The target is a transcriptional regulatory protein from Thermosipho, possibly a single domain of it: MKTNEIKKGEKIFEEGQEANSVYLIKSGEVVVKFGQLEEKLEKNDVIGIESLINENYTESAIAHTDVKLTELTPEEFKELYSGTDVEKKAIKSFTKRTMKLLGWL

The starting binder is a nanobody, numbered sequentially along its chain: QVQLVESGGGLVQPGGSLRLSCVASGFTSGSYYMNWFRQAPGKEREFVAGVDSYDDYTYYADSVKGRFTVSRDDAKNTVYLQMNSLKPEDTGVYYCKRTDVSTLTSLWGQGTQVTVSS

Predicted structure:
Amino acid sequence: MKTNEIKKGEKIFEEGQEANSVYLIKSGEVVVKFGQLEEKLEKNDVIGIESLINENYTESAIAHTDVKLTELTPEEFKELYSGTDVEKKAIKSFTKRTMKLLGWL
Amino acid sequence: QVQLVESGGGLVQPGGSLRLSCVASGFTSGSYYMNWFRQAPGKEREFVAGVDSYDDYTYYADSVKGRFTVSRDDAKNTVYLQMNSLKPEDTGVYYCKRTDVSTLTSLWGQGTQVTVSS
Repeated sequence: MKTNEIKKGEKIFEEGQEANSVYLIKSGEVVVKFGQLEEKLEKNDVIGIESLINENYTESAIAHTDVKLTELTPEEFKELYSGTDVEKKAIKSFTKRTMKLLGWL
Repeated sequence: QVQLVESGGGLVQPGGSLRLSCVASGFTSGSYYMNWFRQAPGKEREFVAGVDSYDDYTYYADSVKGRFTVSRDDAKNTVYLQMNSLKPEDTGVYYCKRTDVSTLTSLWGQGTQVTVSS
């Protein structure tokens, strides 16, 4: 587990990459791009939860401002945040974006 | 030997305040997470609030956001839960859980009872 500082415009991960990490946004804004859609995420949002199920990333994540991220392995995220509202919001956010991509929302 | 001891629970009227303490002893230095959970009779244990010592990141359940504050005093090896504007639905046994980041091992305290009733 480590804290990363990412400069505005830098890519955090790209759709189709092997997902090895979960990221918690500590400050700044991140844009996620999925299909023809995008969404801004901010402090307390989590990205990269595809790694929890051993899948490739299904969206691209780019720093919209300078950002501070905590990078966690899937095991670290599960043990440190299981049962917390951080976990719940991460799953809800990702599920909602997936539903938008499928045209369900 | 490692221990977590909660204290500060009690009986309080609605709208009142309590401060819970979780005192850690016997732990080695290193980053940790401290999470507060609560459990009412007949209900599942639910998350309340947490802090990571790595960068002082705090996070809260929606039901307590704006009313509860978690804080740390590393000199005393203590994490606090300040509970304001207490409601009857806040009644339960409050547990602290400490997770060591380097080993990903967790320890629970034995709990302290909070009762919000007129």

All structures and binding effects described here are computed predictions, not measurements.

## Step 1: Tyr33His and Thr99Leu

Together, Tyr33His in CDR1 and Thr99Leu in CDR3 improve predicted affinity, and this design becomes the template. Tyr33 touches target Met1, Leu80 and Tyr81, hydrogen bonding to the last. The smaller histidine leaves Met1 and bonds to the Leu80 backbone instead, while binder Asp52 takes up a bond to Tyr81. Leu99 offers Leu80 a more hydrophobic partner than threonine does. Either substitution could account for the gain.

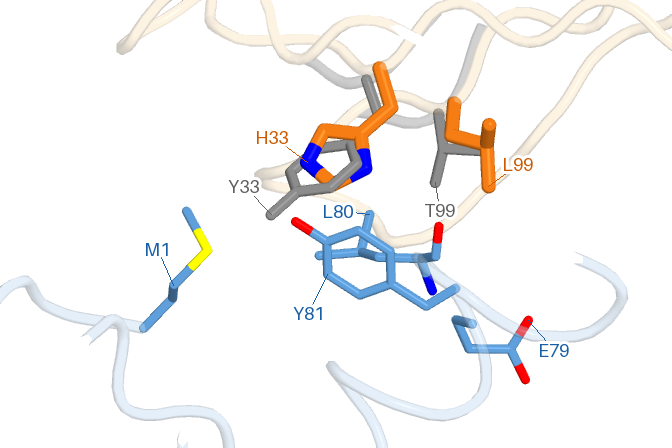
Tyr33His and Thr99Leu near target Met1, Glu79, Leu80 and Tyr81, with old side chains gray, new ones orange and target residues blue. The close-ups each come from a single predicted structure, whose polar contacts are dashed; the text counts only contacts that most of the models share.

## Step 2: Asn35Tyr and Tyr54Leu

Asn35Tyr, beside His33, and Tyr54Leu, in CDR2, are predicted to disfavor binding, so the template stands. Where asparagine only grazes the target, Tyr35 reaches Thr84 and hydrogen bonds to the Leu80 backbone. However, Leu54 loses the tyrosine's contact with target Met1, and binder His33 and Leu104 part from target Tyr81 and Leu80, respectively. These losses may outweigh the new bond.

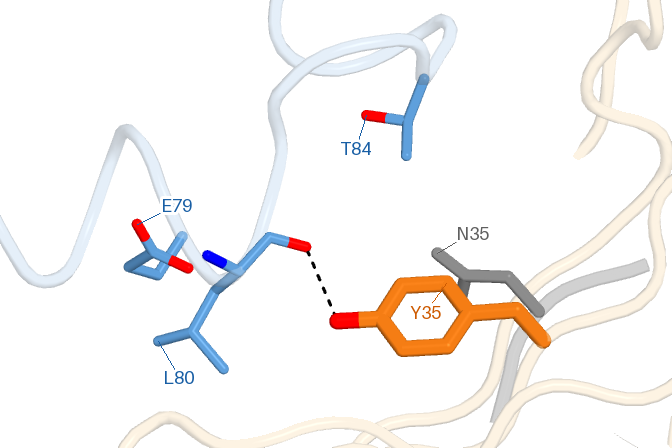
Asn35Tyr with target Glu79, Leu80 and Thr84.

## Step 3: Leu99Pro

For Leu99Pro, the prediction is better binding, and the proline joins His33 in the template. Leucine meets only target Leu80, whereas proline lies against Glu79 too. Binder Asp52, Tyr57 and Val101 gain contact with target Tyr81, Val86 and Glu76, respectively, although His33 leaves Tyr81 and Tyr57 gives up target Lys26 and its hydrogen bond to Asn44. Proline restricts the backbone and may hold CDR3 in a shape that suits this helical surface.

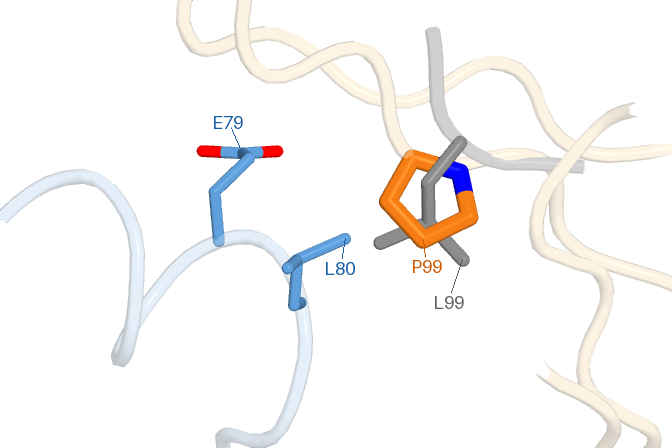
Leu99Pro with target Glu79 and Leu80.

## Step 4: Tyr57Phe

Tyr57Phe in CDR2 leaves predicted affinity about as it is and is not kept. Both rings rest against target Asn44 and Val86. The tyrosine no longer hydrogen bonds to Asn44 in this template, which probably explains why its hydroxyl is dispensable.

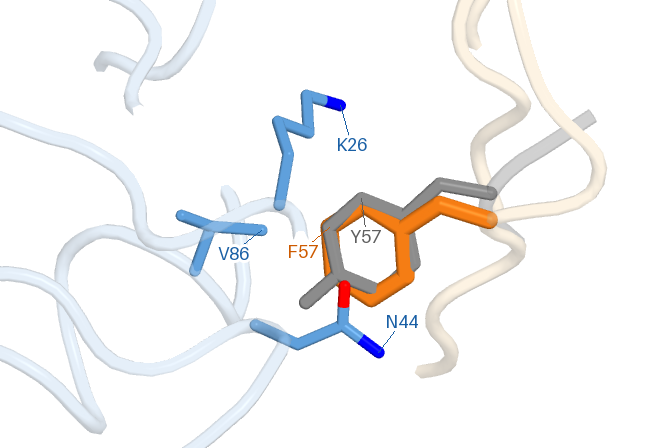
Tyr57Phe with target Lys26, Asn44 and Val86.

## Step 5: Asn35Tyr

On its own, Asn35Tyr strongly disfavors binding in the model. Tyrosine again turns a glancing contact into packing, here with target Leu80 and Thr84, and bonds to the Leu80 backbone. Binder Asp55 also gains a salt bridge to target Lys43. Yet binder Asp52 and Tyr59 lose their packing with target Tyr81, and Tyr57 leaves target Val86. The large ring seems to make its contacts by displacing its neighbors.

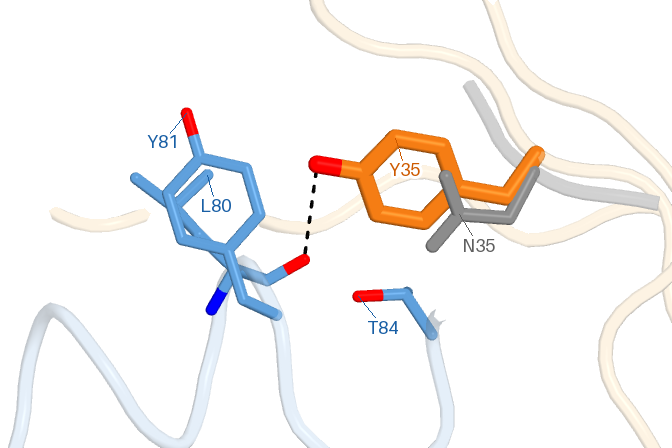
Asn35Tyr with target Leu80, Tyr81 and Thr84.

## Step 6: Asp55Ser and Leu104Arg

With Asp55Ser in CDR2 and Leu104Arg in CDR3, the predicted result is much worse. Uncharged serine cannot keep the aspartate's salt bridge to target Lys26. Arginine might seem suited to target Glu75 and Glu76, both touched by leucine, but it retains only Glu75 and forms no salt bridge. Binder Ser106 also loses its backbone hydrogen bond to target Glu79. The cost cannot be divided between the substitutions.

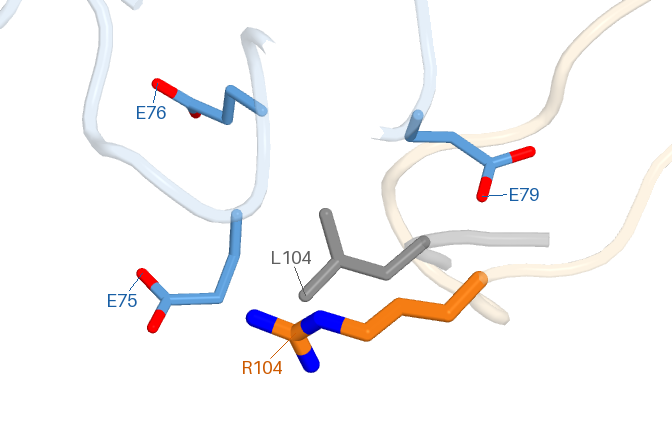
Leu104Arg with target Glu75, Glu76 and Glu79.

## Step 7: Asp55Gln and Thr105Arg

Asp55Gln with Thr105Arg in CDR3 leaves predicted affinity roughly unchanged, and neither is kept. Glutamine also gives up the salt bridge, but it lies along target Leu24 and Lys26 and hydrogen bonds to Asn44 and the Ile25 backbone, which plausibly compensates. Arg105, like threonine, only brushes target Glu79.

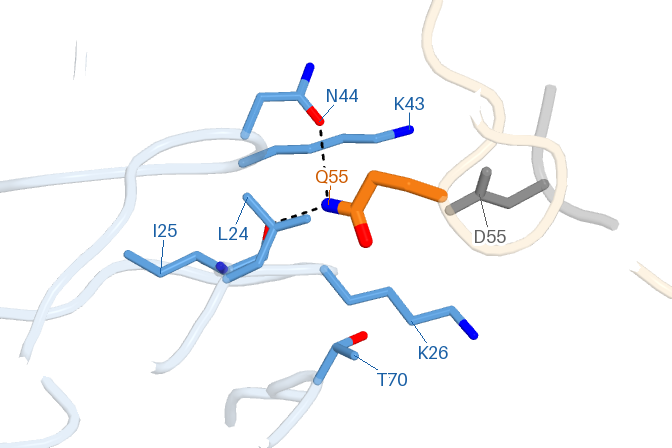
Asp55Gln with target Leu24, Ile25, Lys26, Lys43, Asn44 and Thr70.

## Step 8: Thr105Gln

Thr105Gln has a neutral influence on modelled binding, so threonine stays. Neither side chain makes much contact with target Glu79. Binder Leu104 and the Asp100 backbone gain contacts with that glutamate, without apparent benefit.

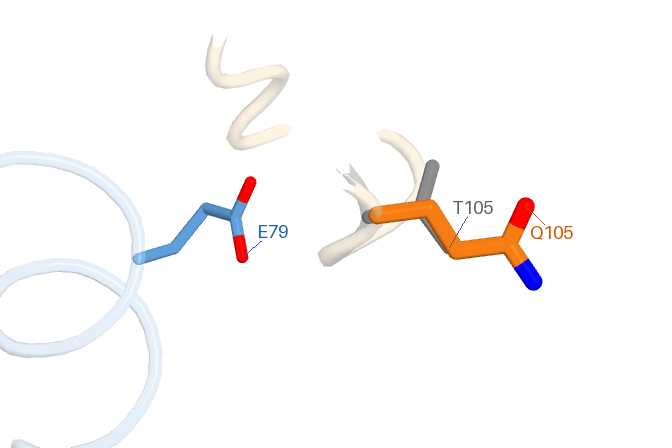
Thr105Gln with target Glu79.

## Step 9: Pro99Tyr and Ser106His

For Pro99Tyr and Ser106His, both in CDR3, the prediction is much worse binding. Tyr99 still touches target Glu79 and Leu80. His106 keeps a side-chain hydrogen bond to Glu79 but loses the backbone bond that serine also makes. Binder Val101 comes away from target Glu76 and Leu80, suggesting that one or both larger residues disturb the loop.

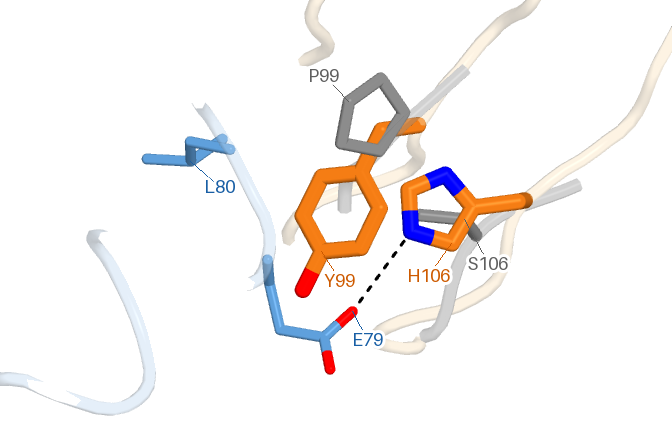
Pro99Tyr and Ser106His with target Glu79 and Leu80.

## Step 10: Asn35Val and Leu104Val

Asn35Val with Leu104Val weakens predicted affinity. Val35 stays as marginal to target Leu80 and Thr84 as asparagine is. The shorter Val104 keeps target Glu75 but trades Glu76 for Glu79, and binder Val101 loses Glu76 as well. Uncovering Glu76 may be the cost, despite a new hydrogen bond from binder Lys97 to the Glu79 backbone.

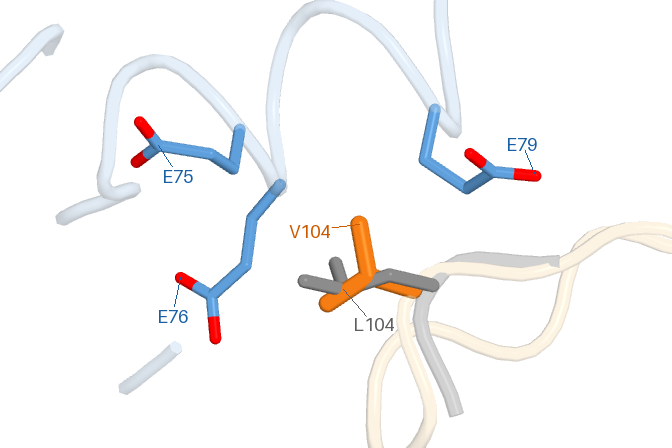
Leu104Val with target Glu75, Glu76 and Glu79.

## Step 11: Tyr59Phe and Leu104Asn

Tyr59Phe in CDR2 and Leu104Asn together are predicted to disfavor binding strongly. Phenylalanine preserves the ring's contacts with target Tyr81, Thr84 and Val86, while the polar Asn104 loses leucine's hold on target Glu75 and Glu76. The contacts point to position 104, though a role for the missing hydroxyl is not excluded.

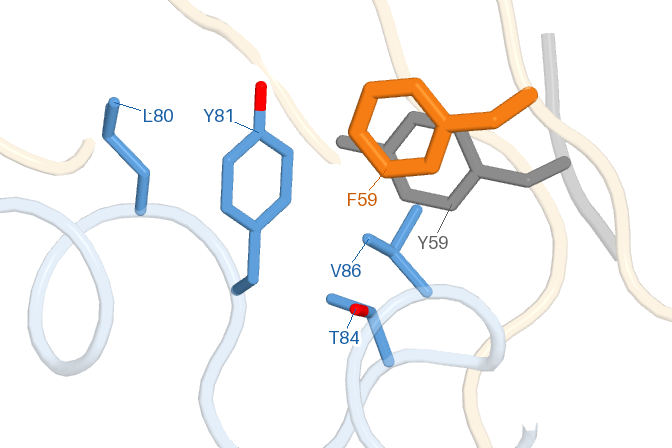
Tyr59Phe with target Leu80, Tyr81, Thr84 and Val86.

## Step 12: Thr105Lys

For Thr105Lys, the prediction shows no real difference, and the template is unchanged. Lysine, like threonine, only skims target Glu79, although the binder's Asp100 backbone gains a bond to it. As with arginine, a positive charge near this glutamate yields no salt bridge.

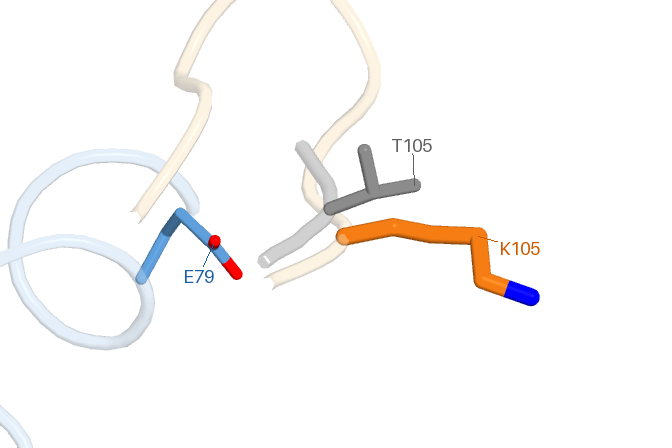
Thr105Lys with target Glu79.

## Step 13: Asp100Glu and Ser106Asn

Asp100Glu with Ser106Asn, both in CDR3, greatly weakens predicted affinity. Either acid at position 100 scarcely meets target Glu79. Asn106, like histidine earlier, bonds to Glu79 through its side chain but loses the backbone bond. Binder Leu104 and the Thr105 backbone pick up Glu79, so the loop may have settled less favorably.

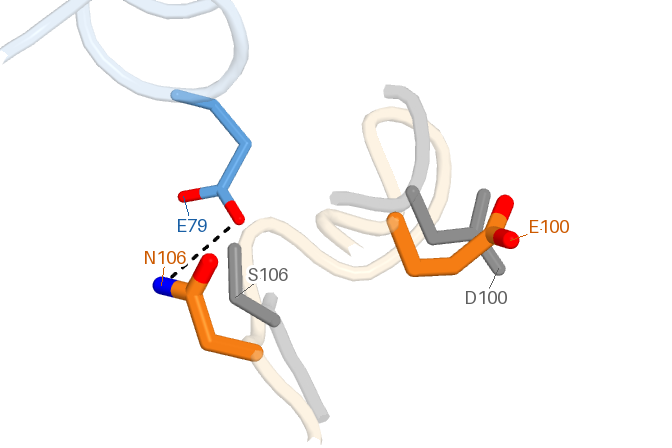
Ser106Asn and Asp100Glu with target Glu79.

## Step 14: Asp100Arg and Val101Trp

Asp100Arg and Val101Trp in CDR3 strongly disfavor binding in the model. Arg100 remains peripheral to target Glu79 and Leu80. Tryptophan keeps valine's contact with Leu80 but exchanges target Glu76 for Met1. Binder Leu104 loses both Glu75 and Glu76, and Ser106 loses its backbone bond to Glu79. The added bulk may pry the loop off the helix.

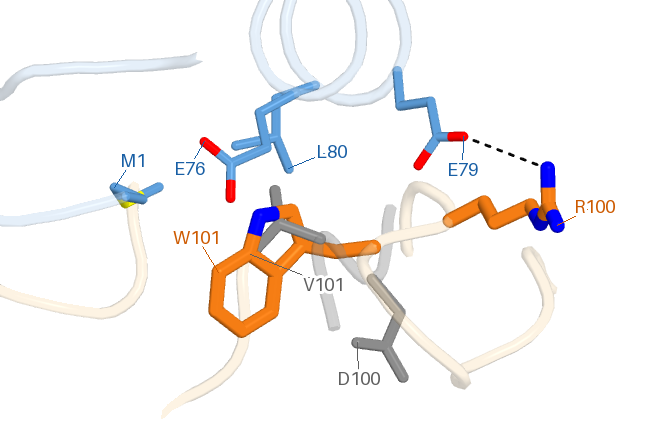
Val101Trp and Asp100Arg with target Met1, Glu76, Glu79 and Leu80.

## Step 15: Tyr59Leu and Thr105Lys

With Tyr59Leu and Thr105Lys, the predicted result is much worse. The binder cannot be placed reliably on the target, so its new contacts are unknown. Since Thr105Lys is neutral alone, the likely cause is losing the flat ring that spans target Tyr81, Thr84 and Val86.

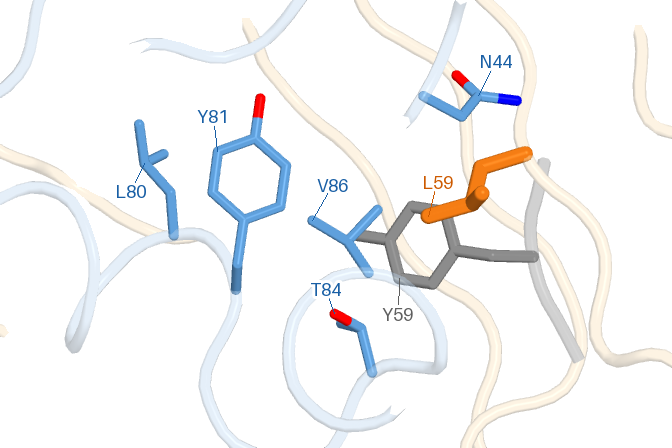
Tyr59Leu with target Asn44, Leu80, Tyr81, Thr84 and Val86.

## Step 16: Tyr59His and Leu104Ala

Tyr59His with Leu104Ala sharply lowers predicted affinity. Histidine keeps the tyrosine's contacts with target Tyr81, Thr84 and Val86, but alanine falls short of target Glu75 and Glu76, and binder Ser106 loses its backbone bond to Glu79. Binder Tyr57 also shifts from target Val86 toward Lys26. As in step 11, position 104 is the suspect, without being isolated.

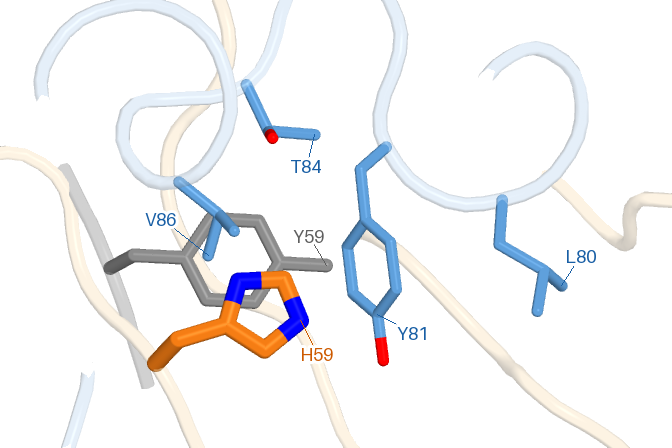
Tyr59His with target Leu80, Tyr81, Thr84 and Val86.

## Step 17: Thr105Gly

Thr105Gly disfavors binding in the model. Both residues make only slight contact with target Glu79, and the contacts do not explain the result. Since glutamine and lysine are tolerated here, glycine's flexibility may be the problem, loosening the backbone between binder Leu104 and Ser106.

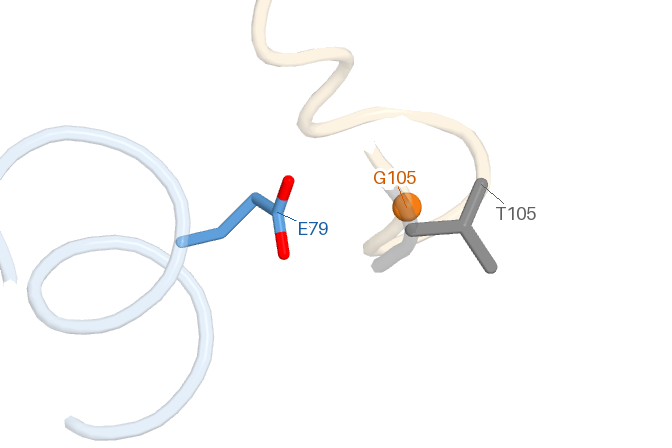
Thr105Gly with target Glu79.

## Step 18: Asp100Glu

For Asp100Glu alone, predicted binding is about the same, and aspartate stays. Both acids remain at the fringe of target Glu79. This suggests that the large loss in step 13 comes mainly from Ser106Asn.

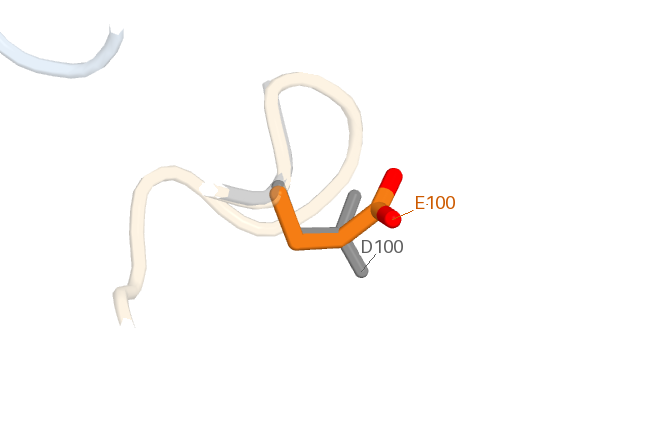
Asp100Glu, with no target residue close enough to be drawn.

## Step 19: Pro99Leu and Thr105Pro

Pro99Leu with Thr105Pro greatly weakens predicted affinity. Leu99 keeps target Leu80 but loses Glu79, and Pro105 gives up even threonine's faint contact with it. Binder Asp52 leaves target Tyr81 and Val101 leaves target Glu76, while His33 returns to target Met1 and Tyr81. Undoing step 3 probably explains part of the loss, and proline at 105 may distort the loop further.

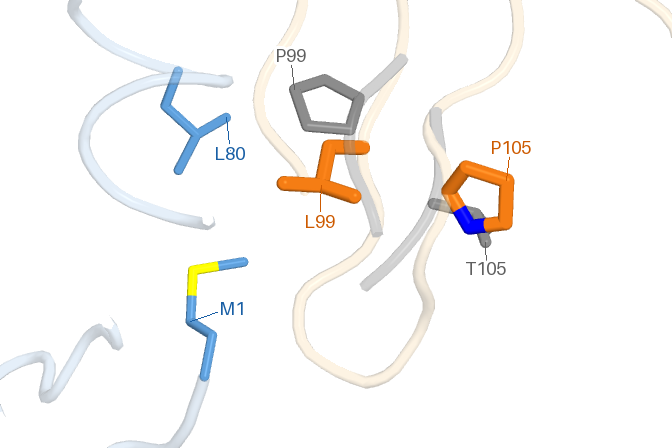
Pro99Leu and Thr105Pro with target Met1 and Leu80, the old binder laid onto the new pose.

## What this target wants from a binder

The best design overall is the template from step 3, carrying Tyr33His and Thr99Pro. It is predicted to bind far better than the starting nanobody, with moderate confidence in the modelled interface.

Its sequence is: QVQLVESGGGLVQPGGSLRLSCVASGFTSGSYHMNWFRQAPGKEREFVAGVDSYDDYTYYADSVKGRFTVSRDDAKNTVYLQMNSLKPEDTGVYYCKRPDVSTLTSLWGQGTQVTVSS

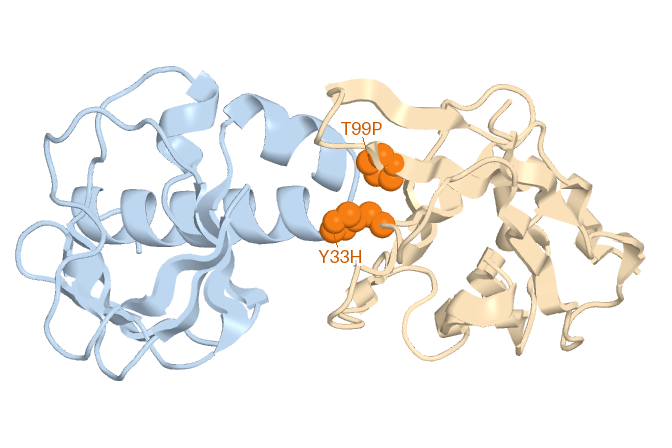
The whole final complex, with the target pale blue, the binder pale orange and side chains that differ from the start as orange spheres.

The predictions favor compact side chains around target Leu80, supplied by binder His33, Pro99 and Val101, with proline the only change shown to help by itself. Along the same helix, they favor leucine at binder position 104, against target Glu75 and Glu76, and serine at 106, bonding to Glu79 through both backbone and side chain. Every replacement of these two fares worse, though always alongside another substitution.

On the CDR2 side, the predictions favor an aromatic ring at binder position 59, best left as tyrosine, over target Tyr81, Thr84 and Val86. Either tyrosine or phenylalanine serves at 57. Binder Asp52 hydrogen bonds to target Tyr81, and Asp55 pairs with target Lys26, although a hydrogen-bonding glutamine appears able to stand in at 55. Framework Phe47 covers target Gly83 to Asp85 but is never varied.

The predictions argue against tyrosine at binder position 35, glycine at 105 and, less certainly, proline at 105 or large rings at 99 and 101. Positive charges at 100, 104 or 105 bring no predicted gain in the designs tried, despite the nearby target glutamates. That acidic helix seems to reward a closely fitting CDR3 more than an opposite charge.